The surface covered by this nanobody is a helical stretch of the target and the strand beside it, with a loop leucine between them. The target is a stress-response A/B barrel domain-containing protein from rosids.

Here is the target sequence: MGEFKHLVIVKFKEDVVVEDILKDLEKMVAEIDSVKSFEWGQDLESPEMLRQGFTHAFLTTFDKKEDYTVFVGHPKHQEFSATFSTVLEKIVLLDFPATLVKPPPKAPAEEPPATLNDQK

And here is the starting nanobody: QLQLVESGGGLVQAGGSLRLSCTASGSTIAMGWFRQGPGKEREFVAYIFRNFDYTYYADSVKGRFTISRDNAKNTLYLQMNSLKSEDTAVYYCAASKSFSLIGSTVWGKGTRVTVSS

Co-folded model of the target and the binder:
């Protein structure tokens, strides 16, 4: 069972104070428990033709689609979305169940010695 | 509570035209039209964003239907031209307070369109 992903790619309108929008977005996400993780980034150096004017990407991860449904219906999300919808020149939105092909490496941790392993 | 009221449905001969309207009781991010024909599932027709010139049409209506909006009146329109018998359906206005229609869609009660041969 893969996670559910909410990918948003945007270009902000001219004269938007993007830093303020990002702070509001981060605050909204932090207030909604159904979100598993959230990350965003600004495009670094993609060729303009391939970037097609988009500048920022936002990726919200949920354990399952039902958590995304809770997120979309949450009052804090709806409040932020009303503001967010006024500051965008364009948007791409993809919502999908993720297919995990190459899992991340296991986090480094000190494991107990093998002699503590029960041979039961 | 966001409410949607459709109007403009009726009986029309094939090849004719109708214009549907839908008034929302408050602001929305996106609005659209869906329809349900006799014995069929509800299907997407057209969609428009409040703050973008993004529109999207089902393939079956491209070139014949035009979606538009009047943001000052919170009103959505569907201009239906070159109507065919397969366009006979109850047409539902839909609206969302998010960019996604999944999980946040409010529906109107529908308006009936009957296209006679």
């Amino acid at each position: 069972m893969g996670e559910f992903k909410h990918l948003v790619i945007v270009k902000f309108k001219e004269d938007v104070v993007v830093e303020d929008i990002l702070k509001d977005l981060e605050k909204m996400v932090a207030e909604i428990d159904s979100v598993k993780s959230f990350e965003w980034g600004q495009d670094l150096e993609s060729p303009e033709m391939l970037r097609q004017g988009f500048t920022h990407a936002f990726l919200t991860t949920f354990d399952k689609k039902e958590d995304y449904t809770v997120f979309v219906g949450h009052p804090k999300h709806q409040e932020f979305s009303a503001t967010f919808s006024t500051v965008l020149e364009k948007i791409v939105l993809l919502d999908f169940p993720a297919t995990l092909v190459k899992p991340p490496p296991k986090a480094p941790a000190e494991e107990p010695p093998a002699t503590l392993n029960d041979q039961k | 509570q966001l409410q949607l009221v459709e109007s403009g449905g009726g009986l029309v001969q094939a090849g004719g035209s109708l214009r549907l309207s839908c008034t929302a009781s408050g602001s929305t991010i996106a609005m659209g039209w869906f329809r349900q024909g006799p014995g069929k599932e509800r299907e997407f027709v057209a969609y428009i964003f409040r703050n973008f010139d993004y529109t999207y049409y089902a393939d079956s209506v491209k070139g014949r239907f035009t979606i538009s909006r009047d943001n000052a009146k919170n009103t959505l329109y569907l201009q239906m031209n070159s109507l065919k018998s397969e366009d006979t359906a109850v047409y539902y206005c839909a609206a969302s307070k998010s960019f996604s229609l999944i999980g946040s869609t409010v529906w109107g009660k529908g308006t009936r369109v009957t296209v006679s041969s």

Every structure and outcome we discuss is a model's prediction, with no experiment behind it. Each mutant is built on the best design so far, which we call the reference, and is compared with it. Changes are always in the binder.

We begin with I29V and G103V. Ile29 rests against target Ser81 and Ser85, while Gly103 just grazes target Thr69. The predicted effect is neutral. Val29 keeps both serine contacts and Val103 reaches target Thr69 and Val72, but binder Ser100 loses its hydrogen bond to target Tyr68, so gain and loss may cancel.

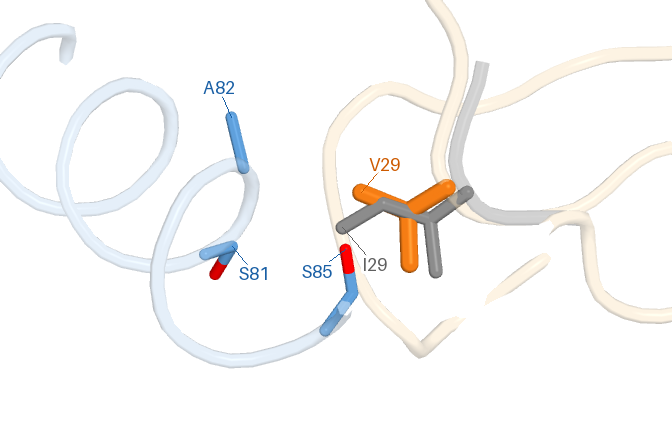
I29V beside target Ser81, Ala82 and Ser85, with the old side chain gray, the new one orange and target residues blue. Throughout, dashed lines are the polar contacts of just the one model drawn; the text follows the consensus of the predictions, so the two can differ.

Next, I29V comes with T55S and S98T. Ile29 lies on the same serines, Thr55 has no lasting target contact, and Ser98 brushes target Val72 and His77. The modelled interaction stays about as strong. Val29 retains its partners and Ser55 remains uninvolved. Thr98 settles against target His77, Gln78 and Ser81, with no evident net benefit.

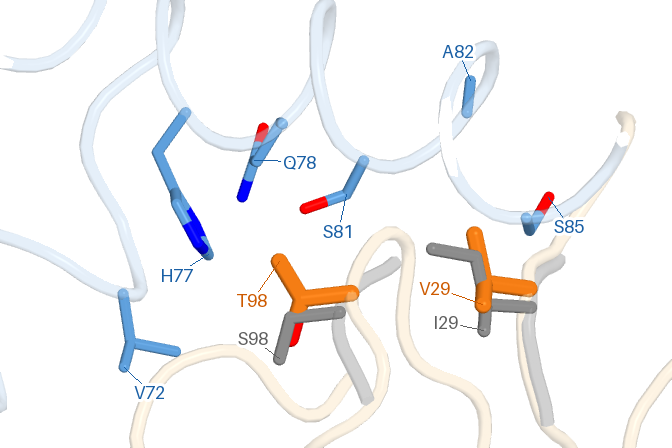
S98T and I29V with target Val72, His77, Gln78, Ser81, Ala82 and Ser85.

Now consider Y54F. Tyr54 leans on Lys90 and Ile91 in the target's strand and hydrogen-bonds to the Ile91 backbone. The modelled interface deteriorates, and the nanobody can no longer be placed reliably. Phenylalanine lacks only the hydroxyl, so losing that hydrogen bond is the likely cause.

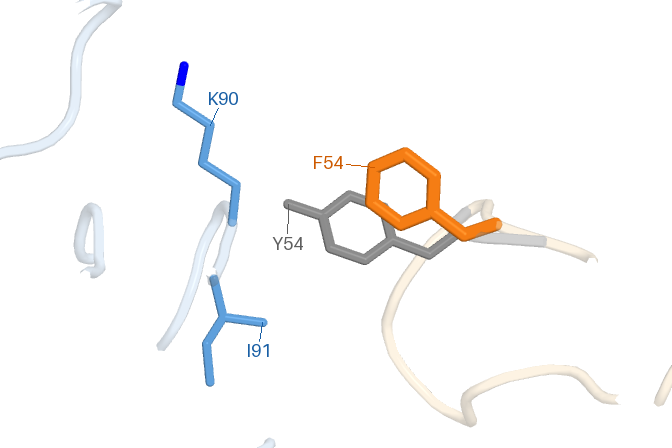
Y54F next to target Lys90 and Ile91.

G103T gives a side chain to the glycine that skims target Thr69. Predicted binding is essentially unchanged. Thr103 sits against Thr69, but the bond between binder Ser100 and target Tyr68 again disappears, suggesting the same trade as with valine.

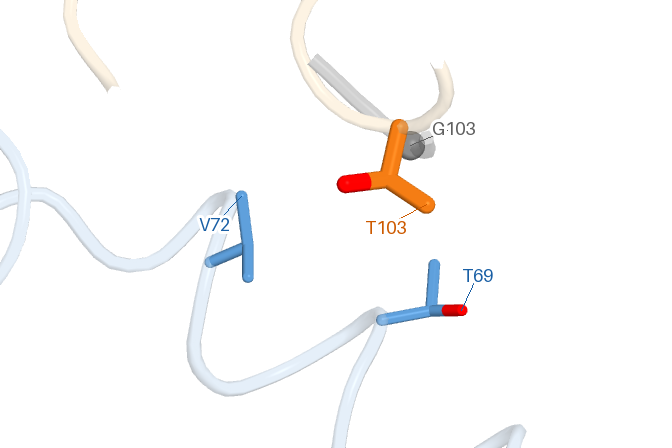
G103T near target Thr69 and Val72.

With Y54Q we return to the tyrosine on target Lys90 and Ile91. The modelled interaction gets stronger, and this mutant becomes the reference. Gln54 keeps both contacts and the bond to the backbone. Elsewhere, binder Ile29 reaches target Ala82, binder Phe49 meets target Ile91, and the backbone of binder Asn51 hydrogen-bonds to target Lys13. A slimmer, flexible donor may let the surrounding residues settle closer.

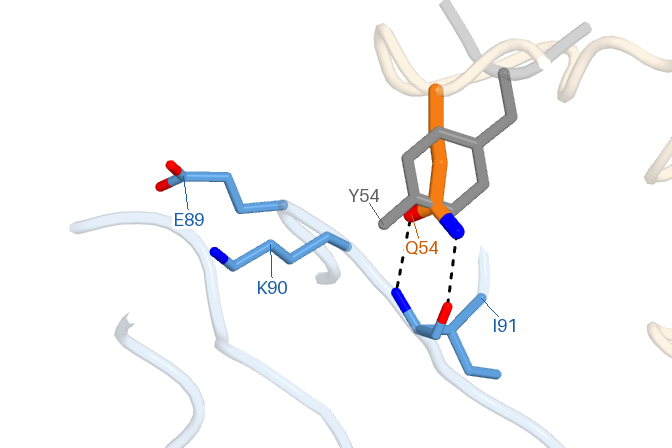
Y54Q alongside target Glu89, Lys90 and Ile91.

What about I29L? Ile29 now touches Ser81, Ala82 and Ser85 on the target's helical face. The predicted effect is negative. Leu29 touches the same residues, so the contacts don't explain it. Perhaps a side chain that branches near the backbone, like isoleucine or valine, fits better.

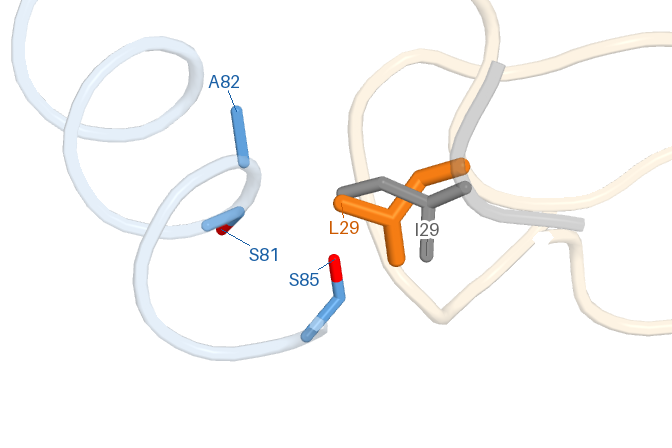
I29L against target Ser81, Ala82 and Ser85.

N51P replaces an asparagine that contacts target Ser85 and Thr86, hydrogen-bonding to Ser85 and, through its own backbone, to target Lys13. The modelled interaction gets much weaker, and no dependable arrangement emerges. Proline has no polar side chain and restricts the backbone, so it could disrupt both bonds.

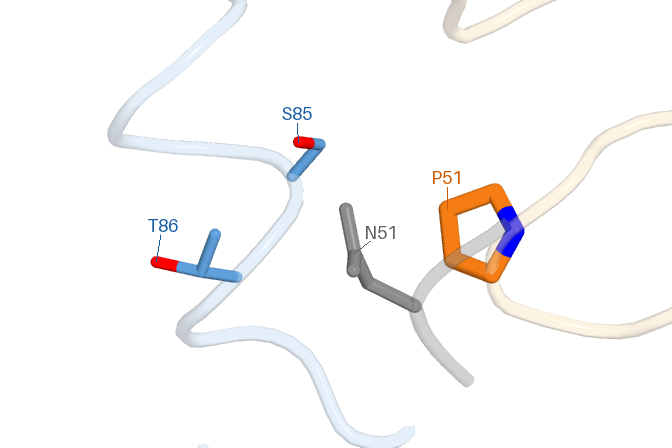
N51P with target Ser85 and Thr86.

The next mutant combines F52I, Q54S and S100T. Phe52 spans target Leu88 through Ile91, Gln54 holds target Lys90 and Ile91, and Ser100 bonds to target Tyr68. The modelled interface is about as good as before. Yet Ile52 touches only Leu88 and Ile91, Ser54 lets go, Thr100 scarcely reaches Tyr68, and binder Asn51 loses its packing against target Ser85. The contacts don't reveal why these losses are tolerated.

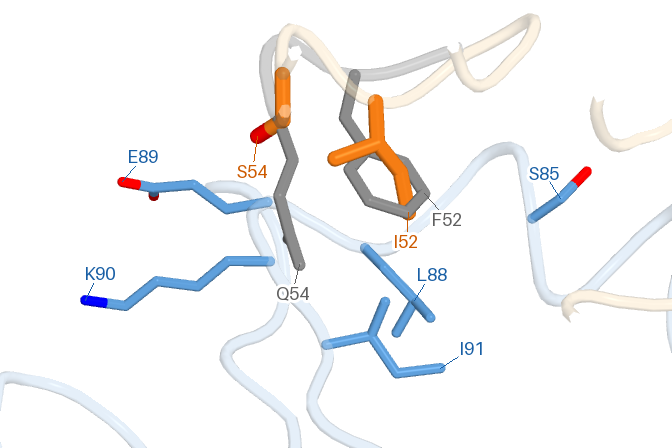
F52I and Q54S with target Ser85 and Leu88 through Ile91.

I29W puts tryptophan where isoleucine meets target Ser81, Ala82 and Ser85. This is predicted to weaken binding sharply, leaving the nanobody's placement uncertain. The large ring system probably cannot fit against the helix.

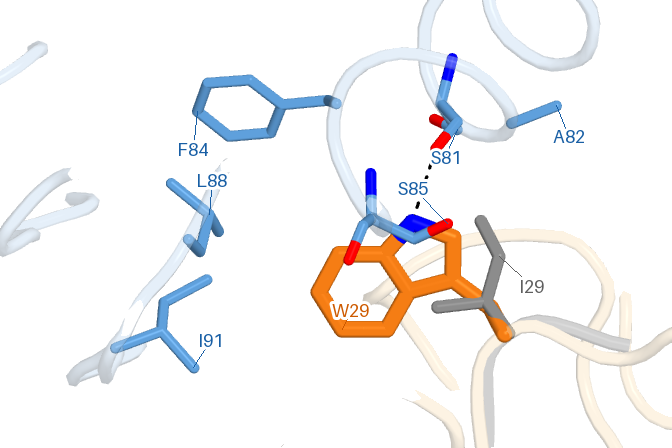
I29W among target Ser81, Ala82, Phe84, Ser85, Leu88 and Ile91.

F52H exchanges one ring for another where Phe52 lies across target Leu88, Glu89, Lys90 and Ile91. The predicted effect is strongly negative, with no trustworthy complex to inspect. Polar histidine is presumably a poor partner for the target's leucine and isoleucine.

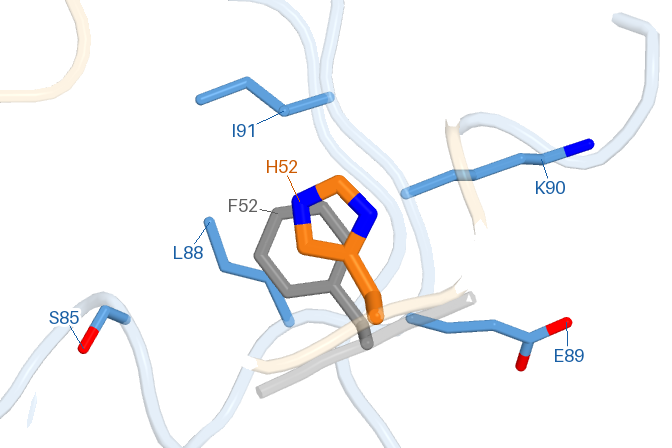
F52H beside target Ser85 and Leu88 through Ile91.

Now take Q54T, F99S and S104I together. Gln54 bonds to the target's strand, and Ser104 grazes target Val72. Phe99 nestles among target Ser81, Phe84, Ser85, Leu88, Ile91 and Leu93. The modelled interface deteriorates badly, and new contacts cannot be assigned with confidence. Removing the ring from that largely hydrophobic patch is a plausible cause, but we cannot separate the changes.

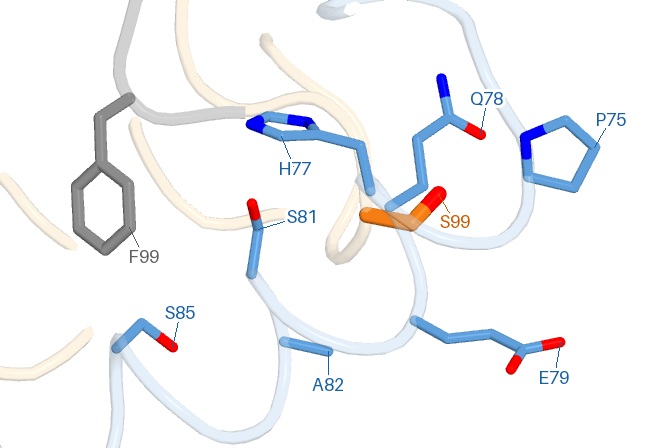
F99S, laid onto the reference's pose, with target residues including His77, Gln78, Ser81 and Ser85.

I102G removes a side chain that only brushes target Val72. The predicted effect is negligible. Gly102 makes no persistent contact, and the isoleucine apparently contributes little.

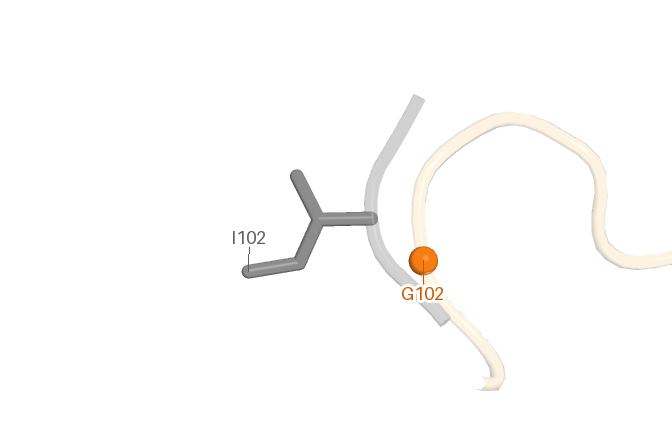
I102G, with no target residue close enough to be drawn.

We turn to N51T with K97Q. Asn51 engages target Lys13, Ser85 and Thr86, and Lys97 lies along target Gln78. The modelled interaction gets weaker. Thr51 keeps the Lys13 bond and the Thr86 contact, but now bonds to the backbone of Ser85 and stops packing against it. Gln97 only skims target Gln78 and Ser81. Looser contact at either position could be responsible.

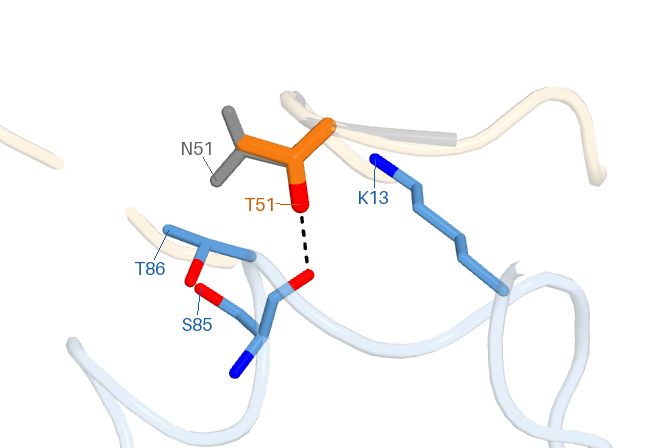
N51T with target Lys13, Ser85 and Thr86.

Another mutant pairs F52I with G103V. Phe52 covers target Leu88 through Ile91, while Gly103 has no stable contact in this reference. The modelled interface improves, and both changes join Y54Q in the new reference. Ile52 touches Leu88 and Ile91, and Val103 rests on target Tyr68, Thr69 and Val72. Binder Asn51 and Gln54 lose packing against target Ser85 and Ile91 respectively, and binder Ser100 loses its bond to Tyr68. The added nonpolar contact may outweigh this, although each change has also appeared in a neutral mutant, so neither earns sole credit.

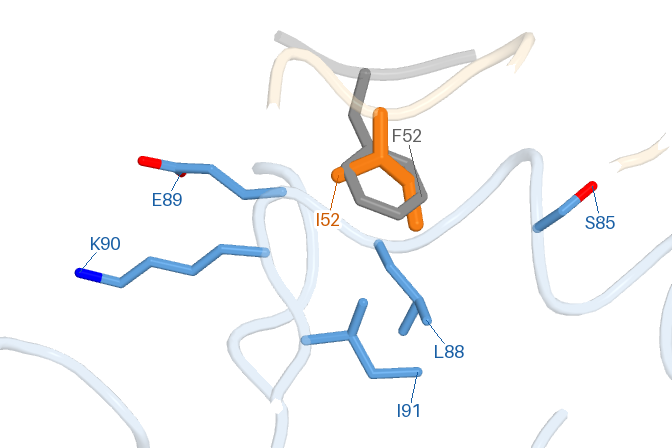
F52I next to target Ser85 and Leu88 through Ile91.

Next come I29V, S98T and S104A. Ile29 sits on target Ser81, Ala82 and Ser85. Ser98 lightly touches target Val72 and His77, as Ser104 does target Val72 and Gly73. The combination is predicted to strengthen binding and becomes the reference. Val29 keeps the serines, Thr98 presses against Val72 and His77, and Ala104 grazes target Gly73 and Gln78, while binder Ile52 leaves target Ile91. Threonine's extra methyl group may help, but I29V and S98T are neutral in an earlier mutant, so S104A or the changed background may matter too.

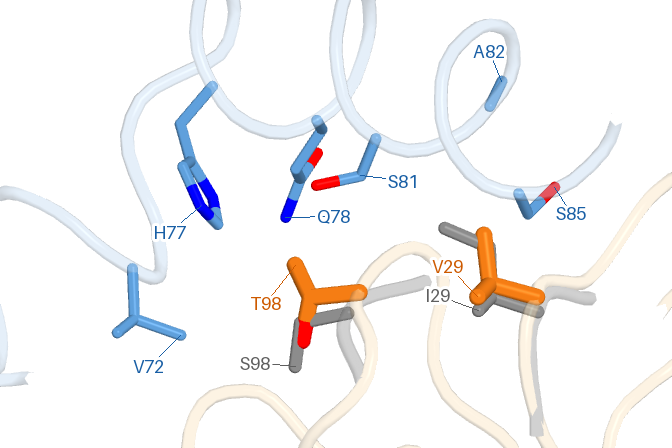
I29V and S98T with target Val72, His77, Gln78, Ser81, Ala82 and Ser85.

Consider V29Q with I52A. Val29 contacts target Ser81 and Ser85, and Ile52 contacts target Leu88. The modelled interaction gets far weaker, with no convincing placement of the binder. A longer polar residue may fit the helix poorly, alanine may be too short to cover the leucine, or both.

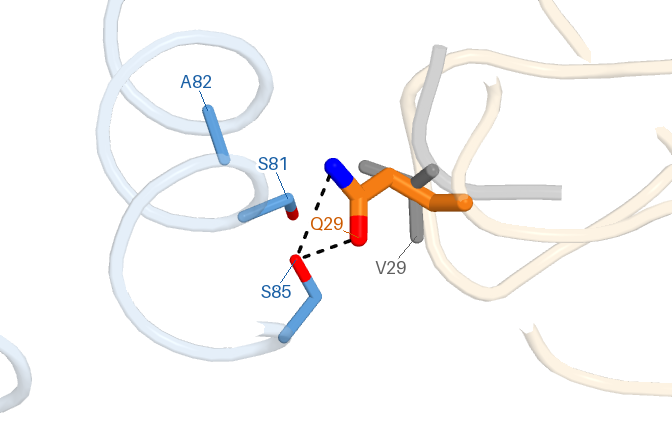
V29Q near target Ser81, Ala82 and Ser85.

The best design overall therefore carries I29V, F52I, Y54Q, S98T, G103V and S104A. Its modelled interaction is far stronger than the starting design's, though confidence in the predicted interface is only moderate.

Here is its sequence: QLQLVESGGGLVQAGGSLRLSCTASGSTVAMGWFRQGPGKEREFVAYIFRNIDQTYYADSVKGRFTISRDNAKNTLYLQMNSLKSEDTAVYYCAASKTFSLIVATVWGKGTRVTVSS

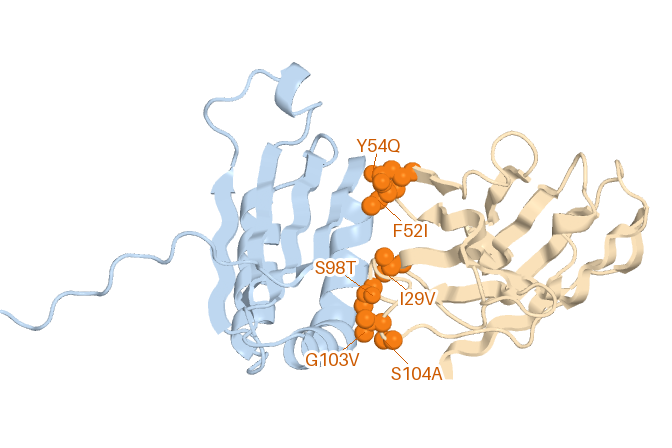
The final complex, with the target pale blue, the binder pale orange and side chains that differ from the start as orange spheres.

So what does this target want from a binder? Along its strand and loop, the predictions favor a hydrophobic residue at binder position 52, covering target Leu88, and a hydrogen-bond donor at 54, preferably glutamine, reaching the backbone of target Ile91. They favor keeping binder Asn51 for its bonds to target Lys13 and Ser85. Binder Phe99, between helix and strand, and Lys97, against target Gln78, also look worth keeping, though neither is tested alone.

On the helical face, the predictions favor compact side chains that branch near the backbone: valine or isoleucine at binder position 29 and, in combination with the other changes, threonine at 98 and valine at 103. They argue against leucine and especially tryptophan at 29, proline at 51, histidine at 52 and phenylalanine at 54.